# Shaping a minibinder for a Streptomyces DUF4262 protein

The target is a DUF4262 domain-containing protein from Streptomyces, possibly just one domain of it. Its binding site combines a largely nonpolar helical surface with an N-terminal loop, where a phenylalanine sits among acidic residues.

Target sequence: MSADQFDFMTEYLYRAARTIGEHGYIVQPVVSDGHSAPYSYTIGLHQSHGYELVMTGLGPEVANGVLHNLVERFKDSAGPAPDVSLDGVLADGFQVRMRRVGSLKDFSLHRAIFGDDSRPPYWQVVWPDTAGVFPPDPGCSISVEGQPLL

Starting minibinder, 84 residues: QRLIDKNSPLYKEVKIFIKAAKRIKDDPELSEEARELIKEIIEIDENEELTEDVVEIIREVIEELIKTGVEFKLLRALIQVFKQ

The two are predicted to dock like this:
């Protein structure tokens, strides 16, 4: 009965390569290990945009949608800048805020694909609490564990 | 032997993996097992018509190749195949 198809890992490699090769980037989720928040990051975006994006603390479906939306939005603009807030990405008038990433230690798949000397800037897409307050701003209800700043 | 549907996803994917295997065949970091599996893929492609049975054999060999630890080398090669 076999499925006339590859096993899961082989099919994943095919699909990831096709997406990066034909469309320039993918969004890669990393699930929580029980001690750290989940995160999602782009792989390959630097080839067209000159940077990569990352988002922490949200599940993969939401993060995937937000990151793809921002890629399209930045396609014809100057792109991210420190502490720039952007509307139109989240629902109900909530904004996201761009933050330059200081550490790249957890992005090993990028280095495996593009080499250790490939070091594009990474920008974190920071999302606010229900009152619209961003970490690390005072009064934000999102904990450091809930949305780590990289 | 049954004729292969050349529009099937498996046939198309196998053809792409064959191209990727050819791109890494001479990599000095390959294990002996990986080199033998790549050699087998290339020899089948060069000497057999890609019937349904042959494609199934190649599928199994590709899956075994990945188990040897070459997934990142293959991923890079696959990306280059799709760019061209």
């Amino acid at each position: 009965m076999s499925a006339d198809q590859f096993d899961f890992m082989t099919e994943y490699l095919y699909r990831a390569a096709r997406t990066i090769g034909e469309h320039g980037y993918i969004v890669q989720p990393v699930v929580s290990d029980g001690h750290s928040a989940p995160y999602s990051y782009t792989i390959g975006l630097h080839q067209s945009h000159g940077y990569e994006l990352v988002m922490t603390g949200l599940g993969p479906e939401v993060a995937n949608g937000v990151l793809h939306n921002l890629v399209e939005r930045f396609k014809d603009s100057a792109g991210p800048a420190p502490d720039v807030s952007l509307d139109g990405v989240l629902a109900d008038g909530f904004q996201v805020r761009m933050r330059r990433v200081g550490s790249l230690k957890d992005f090993s798949l990028h280095r495996a694909i593009f080499g250790d000397d490939s070091r594009p800037p990474y920008w974190q897409v920071v999302w606010p609490d229900t009152a619209g307050v961003f970490p690390p701003d005072p009064g934000c209800s999102i904990s450091v564990e809930g949305q780590p700043l990289l | 032997q049954r004729l292969i549907d050349k529009n099937s996803p498996l046939y198309k994917e196998v053809k792409i993996f064959i191209k990727a295997a050819k791109r890494i065949k001479d990599d000095p970091e390959l294990s002996e097992e990986a080199r033998e599996l790549i050699k087998e893929i290339i020899e089948i492609d060069e000497n057999e018509e890609l019937t349904e049975d042959v494609v199934e054999i190649i599928r199994e060999v590709i899956e075994e190749l990945i188990k040897t630890g070459v997934e990142f080398k293959l991923l890079r090669a696959l990306i280059q195949v799709f760019k061209q």

All structures and binding changes here are computed predictions, not laboratory measurements. Each mutant is built on and compared with the incumbent, the best design so far. Residues belong to the binder unless marked as the target's.

## Phe72 to Val

Is this edit predicted to strengthen or weaken binding?

Result: It is predicted to weaken binding greatly. In helix 4, valine touches target Leu109 and Ala112 just as phenylalanine does, but the smaller side chain probably fills this nonpolar patch less well.

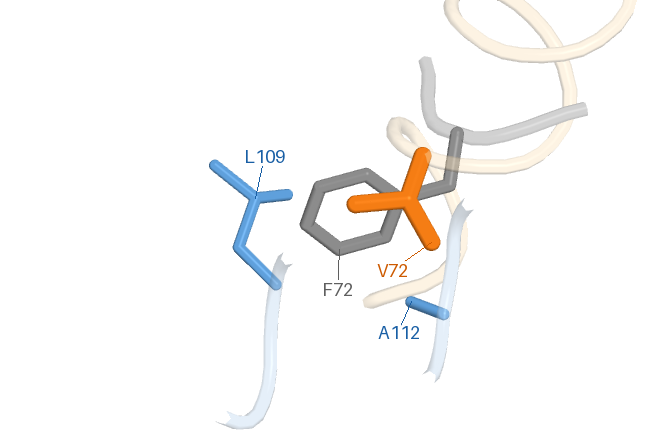
Phe72 to Val beside target Leu109 and Ala112, with the old side chain gray, the new one orange and target residues blue. Only one of the repeated predictions is pictured each time, with dashes for its possible hydrogen bonds; some don't hold up in repeat predictions, and the text doesn't count them.

## Glu13 to Val

Would this edit be a gain or a loss for binding?

Result: A predicted gain, making this mutant the incumbent. Glu13, in helix 1, lies against target Phe6 and Tyr14, near the like charge of target Glu11. Valine keeps both ring contacts and adds target Met1. Shedding the charge while staying compact may explain the benefit.

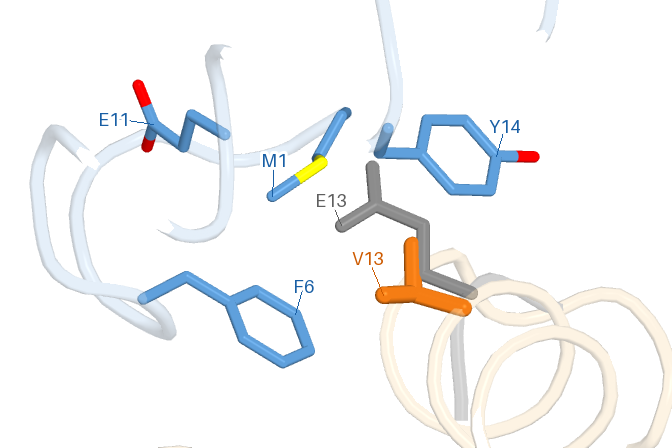
Glu13 to Val among target Met1, Phe6, Glu11 and Tyr14.

## Val13 to Tyr

Where does this mutant land relative to the incumbent?

Result: Far below it in predicted binding. Tyrosine retains target Phe6 and Tyr14 but loses target Met1, and Glu63 loses its hydrogen bond to the backbone of target Asp7. The bulky ring may disturb packing around the target's loop.

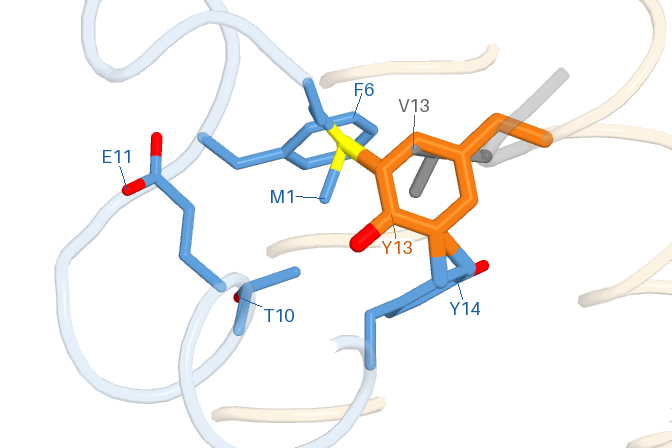
Val13 to Tyr near target Met1, Phe6 and Tyr14.

## Val13 to Glu, Leu75 to Thr, Arg76 to Tyr

In the model, do these edits tighten or loosen the complex?

Result: They tighten it, and all three carry forward. In helix 4, Leu75 contacts target Leu13, Ala16, Ala17 and Ile113, whereas threonine keeps only the last. Tyr76 trades arginine's hydrogen bond to the backbone of target Ile113 for packing against that residue and target Phe114, a nonpolar surface suited to a ring. Since restoring Glu13 undoes an earlier gain, the helix 4 pair probably supplies the benefit, though neither edit is tested alone.

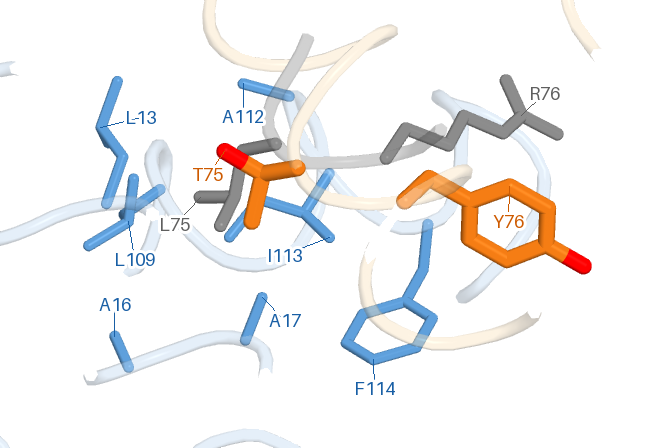
Leu75 to Thr and Arg76 to Tyr near target Leu13, Ala17, Ile113 and Phe114.

## Ile42 to Leu, Glu63 to Phe, Phe72 to Ala

Plainly, do these edits help or harm binding?

Result: They harm predicted binding severely. In helix 3, Phe63 keeps target Phe6 but cannot form glutamate's hydrogen bond to target Asp7. Ala72 retains target Ala112 while losing target Leu109 and Ile113. Position 42, in helix 2, makes no lasting contact either way, so the other two edits are likelier causes.

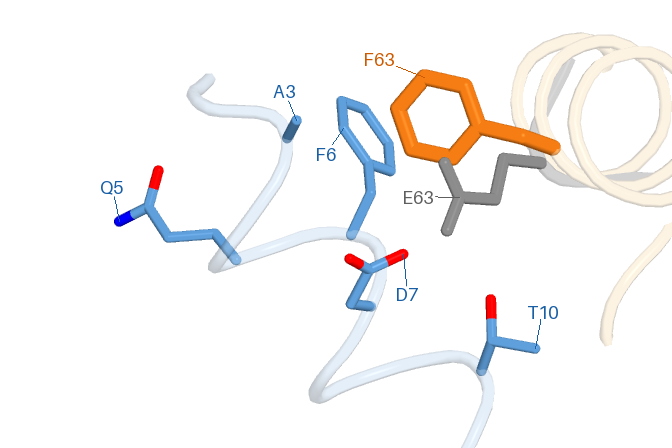
Glu63 to Phe beside target Phe6, Asp7 and Thr10.

## Glu63 to Tyr

Would this mutant bind any differently from the incumbent?

Result: Yes, more weakly in the model. Tyrosine touches target Met1 and Phe6 but gives up the backbone hydrogen bond to target Asp7, and Leu10 comes away from the loop. A new salt bridge between Arg59 and target Asp7 apparently cannot compensate.

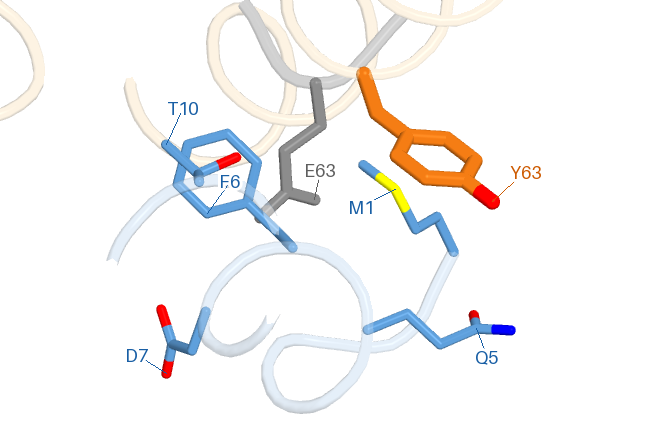
Glu63 to Tyr near target Met1, Phe6 and Asp7.

## Glu13 to Val, Ile79 to Leu

Is this pair predicted to strengthen or weaken binding?

Result: It is predicted to weaken binding sharply. Ile79, in helix 4, rests on target Ala17 and Ile20, but the mutant cannot be placed reliably, so its contacts are unknown. Val13 helped earlier, which casts suspicion on leucine's different branching, although the surrounding binder has since changed.

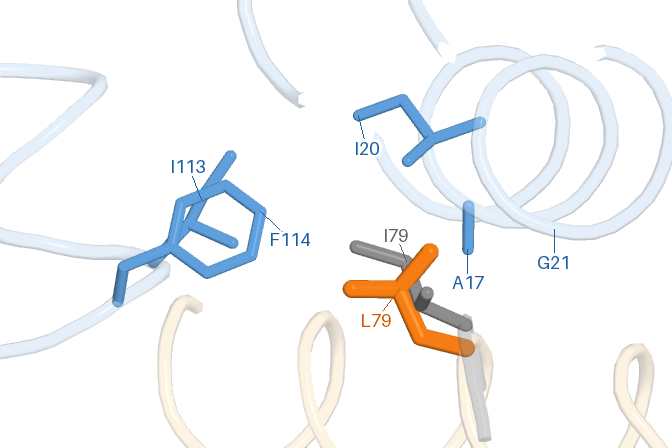
Ile79 to Leu with target Ala17, Ile20 and Phe114.

## Phe17 to Ser, Glu71 to Arg

Would these edits be a gain or a loss for binding?

Result: A predicted loss. Phe17, in helix 1, spans target Phe6, Thr10 and Tyr14, while serine only grazes the last. In helix 4, Arg71 makes fuller contact with target Leu13 than glutamate does. Losing the ring plausibly outweighs that, but the effects are not separated.

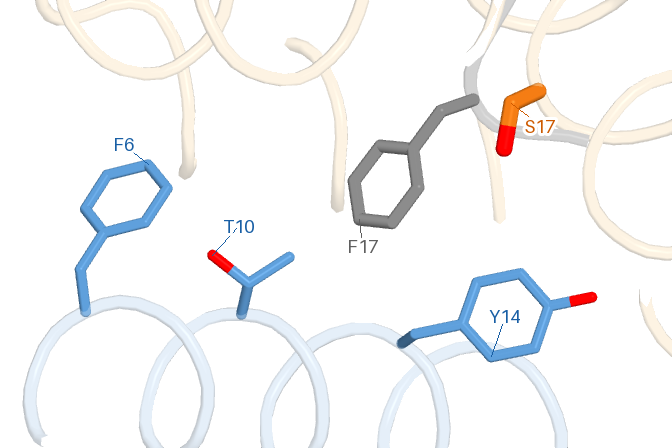
Phe17 to Ser facing target Phe6, Thr10 and Tyr14.

## Lys12 to Asp, Phe17 to Met, Glu56 to Arg

Where does this mutant stand against the incumbent?

Result: Below it in predicted binding. Methionine is nonpolar, yet it keeps only a light touch on target Tyr14 from the ring's contacts. Asp12 loses lysine's faint contact with that same residue, and Arg56, in helix 3, loses glutamate's contact with target Ser2. Position 17 may need a ring, though any of these edits could contribute.

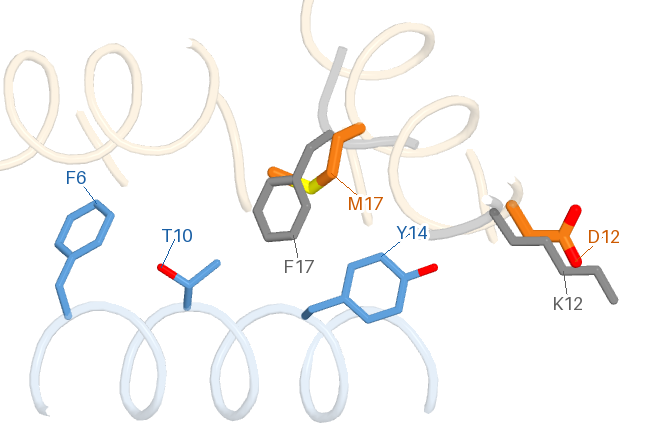
Phe17 to Met and Lys12 to Asp with target Phe6, Thr10 and Tyr14.

## Leu78 to Lys

Does this edit tighten or loosen the modelled complex?

Result: It loosens it greatly. Leu78, in helix 4, sits against target Tyr14 and Ala17, whereas the mutant has no dependable placement. Burying a charge on this nonpolar surface is probably costly.

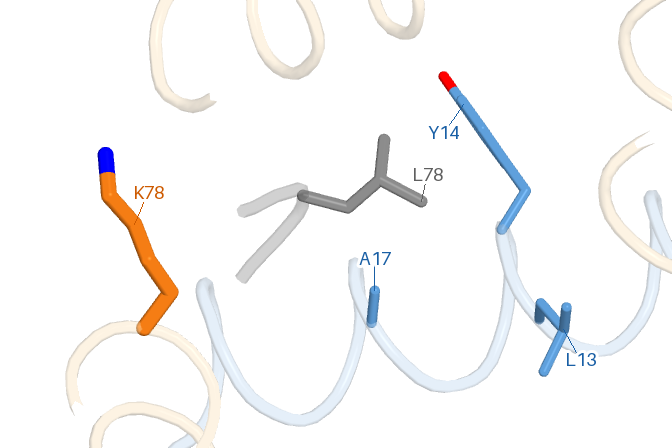
Leu78 to Lys, overlaid on the incumbent's pose, near target Leu13, Tyr14 and Ala17.

## Leu10 to Ile, Glu63 to Arg

Put simply, does this pair help or harm binding?

Result: It harms predicted binding. Leu10, in helix 1, touches target Asp4, Gln5 and Phe6, and isoleucine keeps only the last. Arginine might seem a good partner for target Asp7, but it loses glutamate's backbone hydrogen bond and finds no stable contact. The binder also shifts, blurring each edit's role.

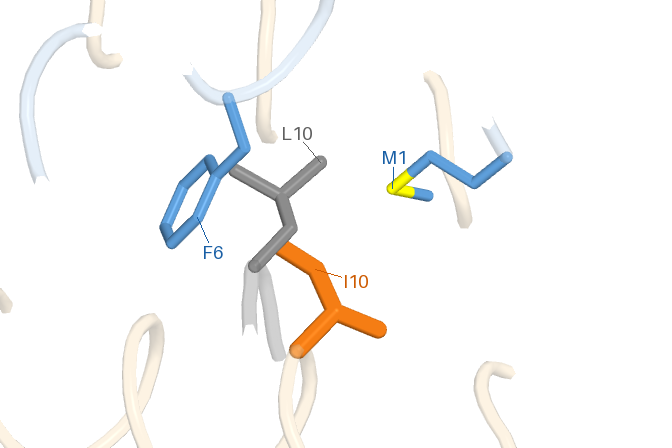
Leu10 to Ile near target Met1 and Phe6, with the old binder overlaid on the new pose.

## Leu10 to Phe, Arg59 to Asp

Would these edits change how the binder holds the target?

Result: Yes, it is expected to bind far more weakly. Of leucine's contacts, Phe10 retains only target Phe6. In helix 3, Arg59 leans on that same ring, while aspartate merely brushes target Gln5, and the binder moves. Another negative charge beside the acidic loop may contribute.

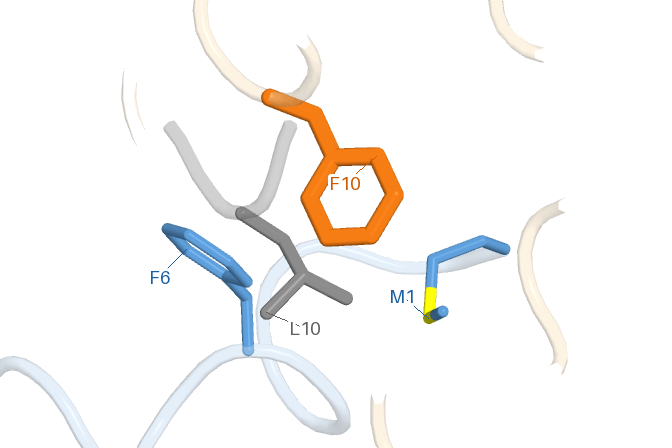
Leu10 to Phe near target Met1 and Phe6, with the old binder overlaid on the new pose.

## Leu78 to Tyr

Is this edit predicted to strengthen or weaken binding?

Result: It is predicted to weaken binding greatly. No trustworthy arrangement emerges to show what replaces leucine's contacts with target Tyr14 and Ala17. Taken with the lysine mutant, this suggests a snug spot that resists longer or more polar side chains.

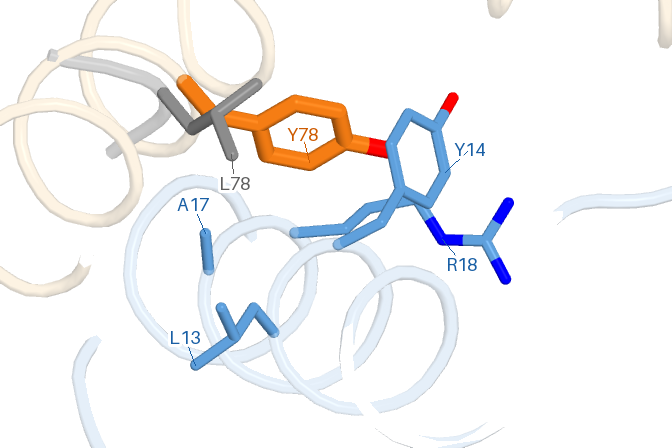
Leu78 to Tyr, overlaid on the incumbent's pose, near target Tyr14, Ala17 and Arg18.

## Phe72 to Arg, Lys83 to Gln

Would this pair be a gain or a loss for binding?

Result: A large predicted loss. Arg72 keeps target Ala112 but loses the ring's contacts with target Leu109 and Ile113. At the end of helix 4, Gln83 still touches target Gly21 but lacks lysine's hydrogen bond to target Gln47. Either loss could matter.

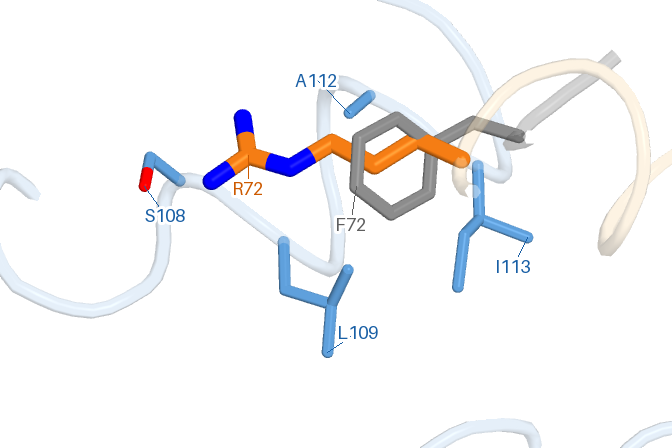
Phe72 to Arg beside target Leu109, Ala112 and Ile113.

## Ile16 to Lys, Thr75 to Leu, Tyr76 to Arg

Where does this mutant land relative to the incumbent?

Result: Below it in predicted binding. Position 16, in helix 1, touches target Tyr14 with either side chain. Leu75 regains target Leu13, Ala16 and Ala17, while Arg76 loses target Phe114. This fits a preference for Thr75 with Tyr76, though the new charge at position 16 may also cost something.

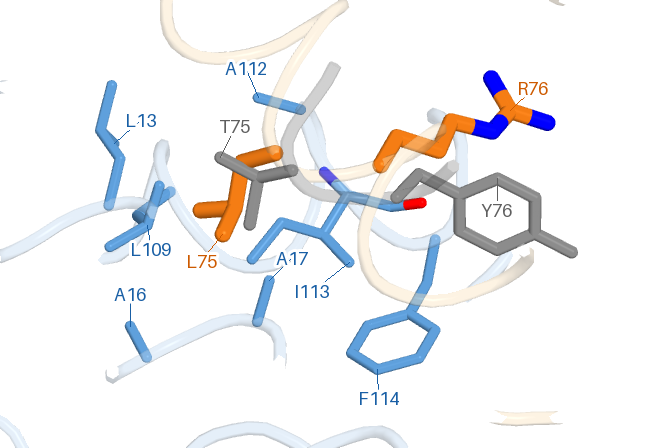
Thr75 to Leu and Tyr76 to Arg near target Leu13, Ala17, Ile113 and Phe114.

## Phe17 to Tyr, Gln80 to Glu

In the model, does this pair tighten or loosen the complex?

Result: It tightens the complex, and the mutant becomes the incumbent. Tyr17 keeps a ring against target Phe6 and Tyr14 but loses target Thr10. In helix 4, Glu80 lightly touches target Gln47, where glutamine has no consistent contact. Arg59 also gains target Asp4 and Gln5, which may help, but the contacts do not single out either edit.

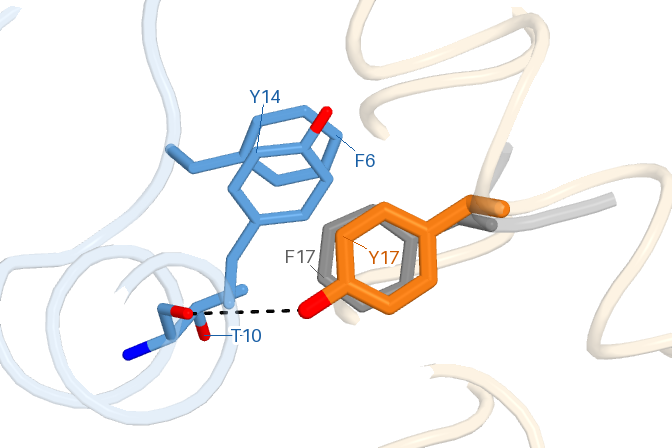
Phe17 to Tyr facing target Phe6, Thr10 and Tyr14.

## Leu10 to Ile, Glu13 to Pro, Tyr17 to Phe

Plainly, do these edits help or harm binding?

Result: They harm predicted binding severely. The binder shifts, with position 10 trading target Phe6 for target Asp4, and Phe17 recovering target Thr10. Pro13 keeps target Phe6 and Tyr14 without glutamate's charge, but it lacks a backbone amide hydrogen and may distort helix 1. Its effect is not isolated.

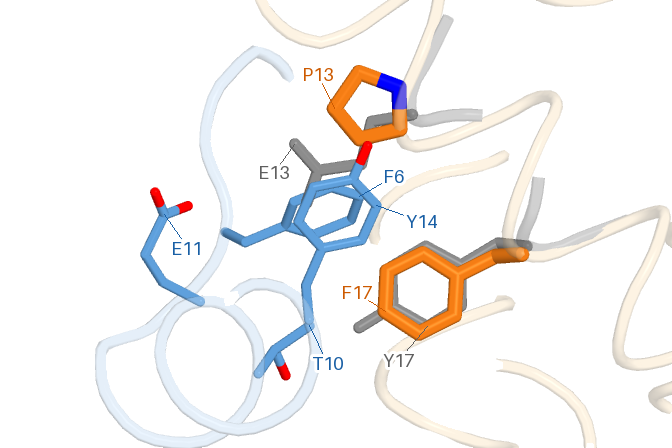
Glu13 to Pro and Tyr17 to Phe among target Phe6, Thr10, Glu11 and Tyr14.

## The final design

The best design carries Phe17 to Tyr, Leu75 to Thr, Arg76 to Tyr and Gln80 to Glu. It is predicted to bind far better than the starting design, and its interface is modelled with confidence.

Final sequence: QRLIDKNSPLYKEVKIYIKAAKRIKDDPELSEEARELIKEIIEIDENEELTEDVVEIIREVIEELIKTGVEFKLTYALIEVFKQ

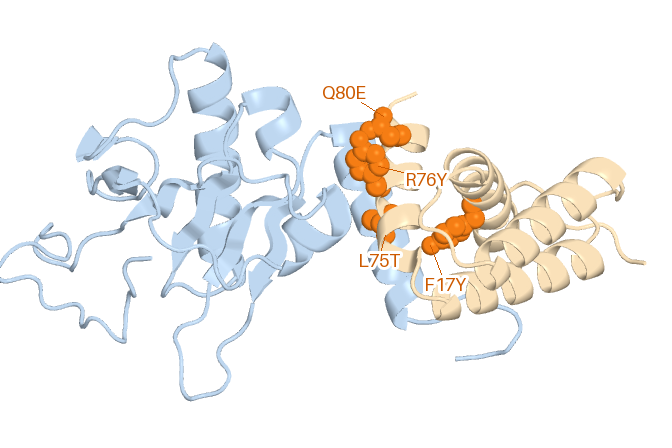
The whole final complex, with the target pale blue, the binder pale orange and side chains that differ from the start as orange spheres.

## What this target wants from a binder

Along helix 4, the predictions favor a large nonpolar ring at position 72 near target Ala112, leucine at 78 against target Tyr14 and Ala17, and probably isoleucine at 79. They also favor Thr75 paired with Tyr76 over target Ile113 and Phe114. Phe82 covers a broad patch and Lys83 hydrogen-bonds to target Gln47, though neither is tested alone.

Around target Phe6, they favor an aromatic residue at 17, best as tyrosine alongside Glu80, and glutamate at 63 to accept the loop's backbone hydrogen bond. Leu10 and Arg59 appear worth keeping, on evidence from combined edits. Position 13 accommodates glutamate, with valine preferred in the starting design.

The predictions argue against shrinking position 72, placing lysine or tyrosine at 78, replacing Glu63, and putting tyrosine or, less certainly, proline at 13.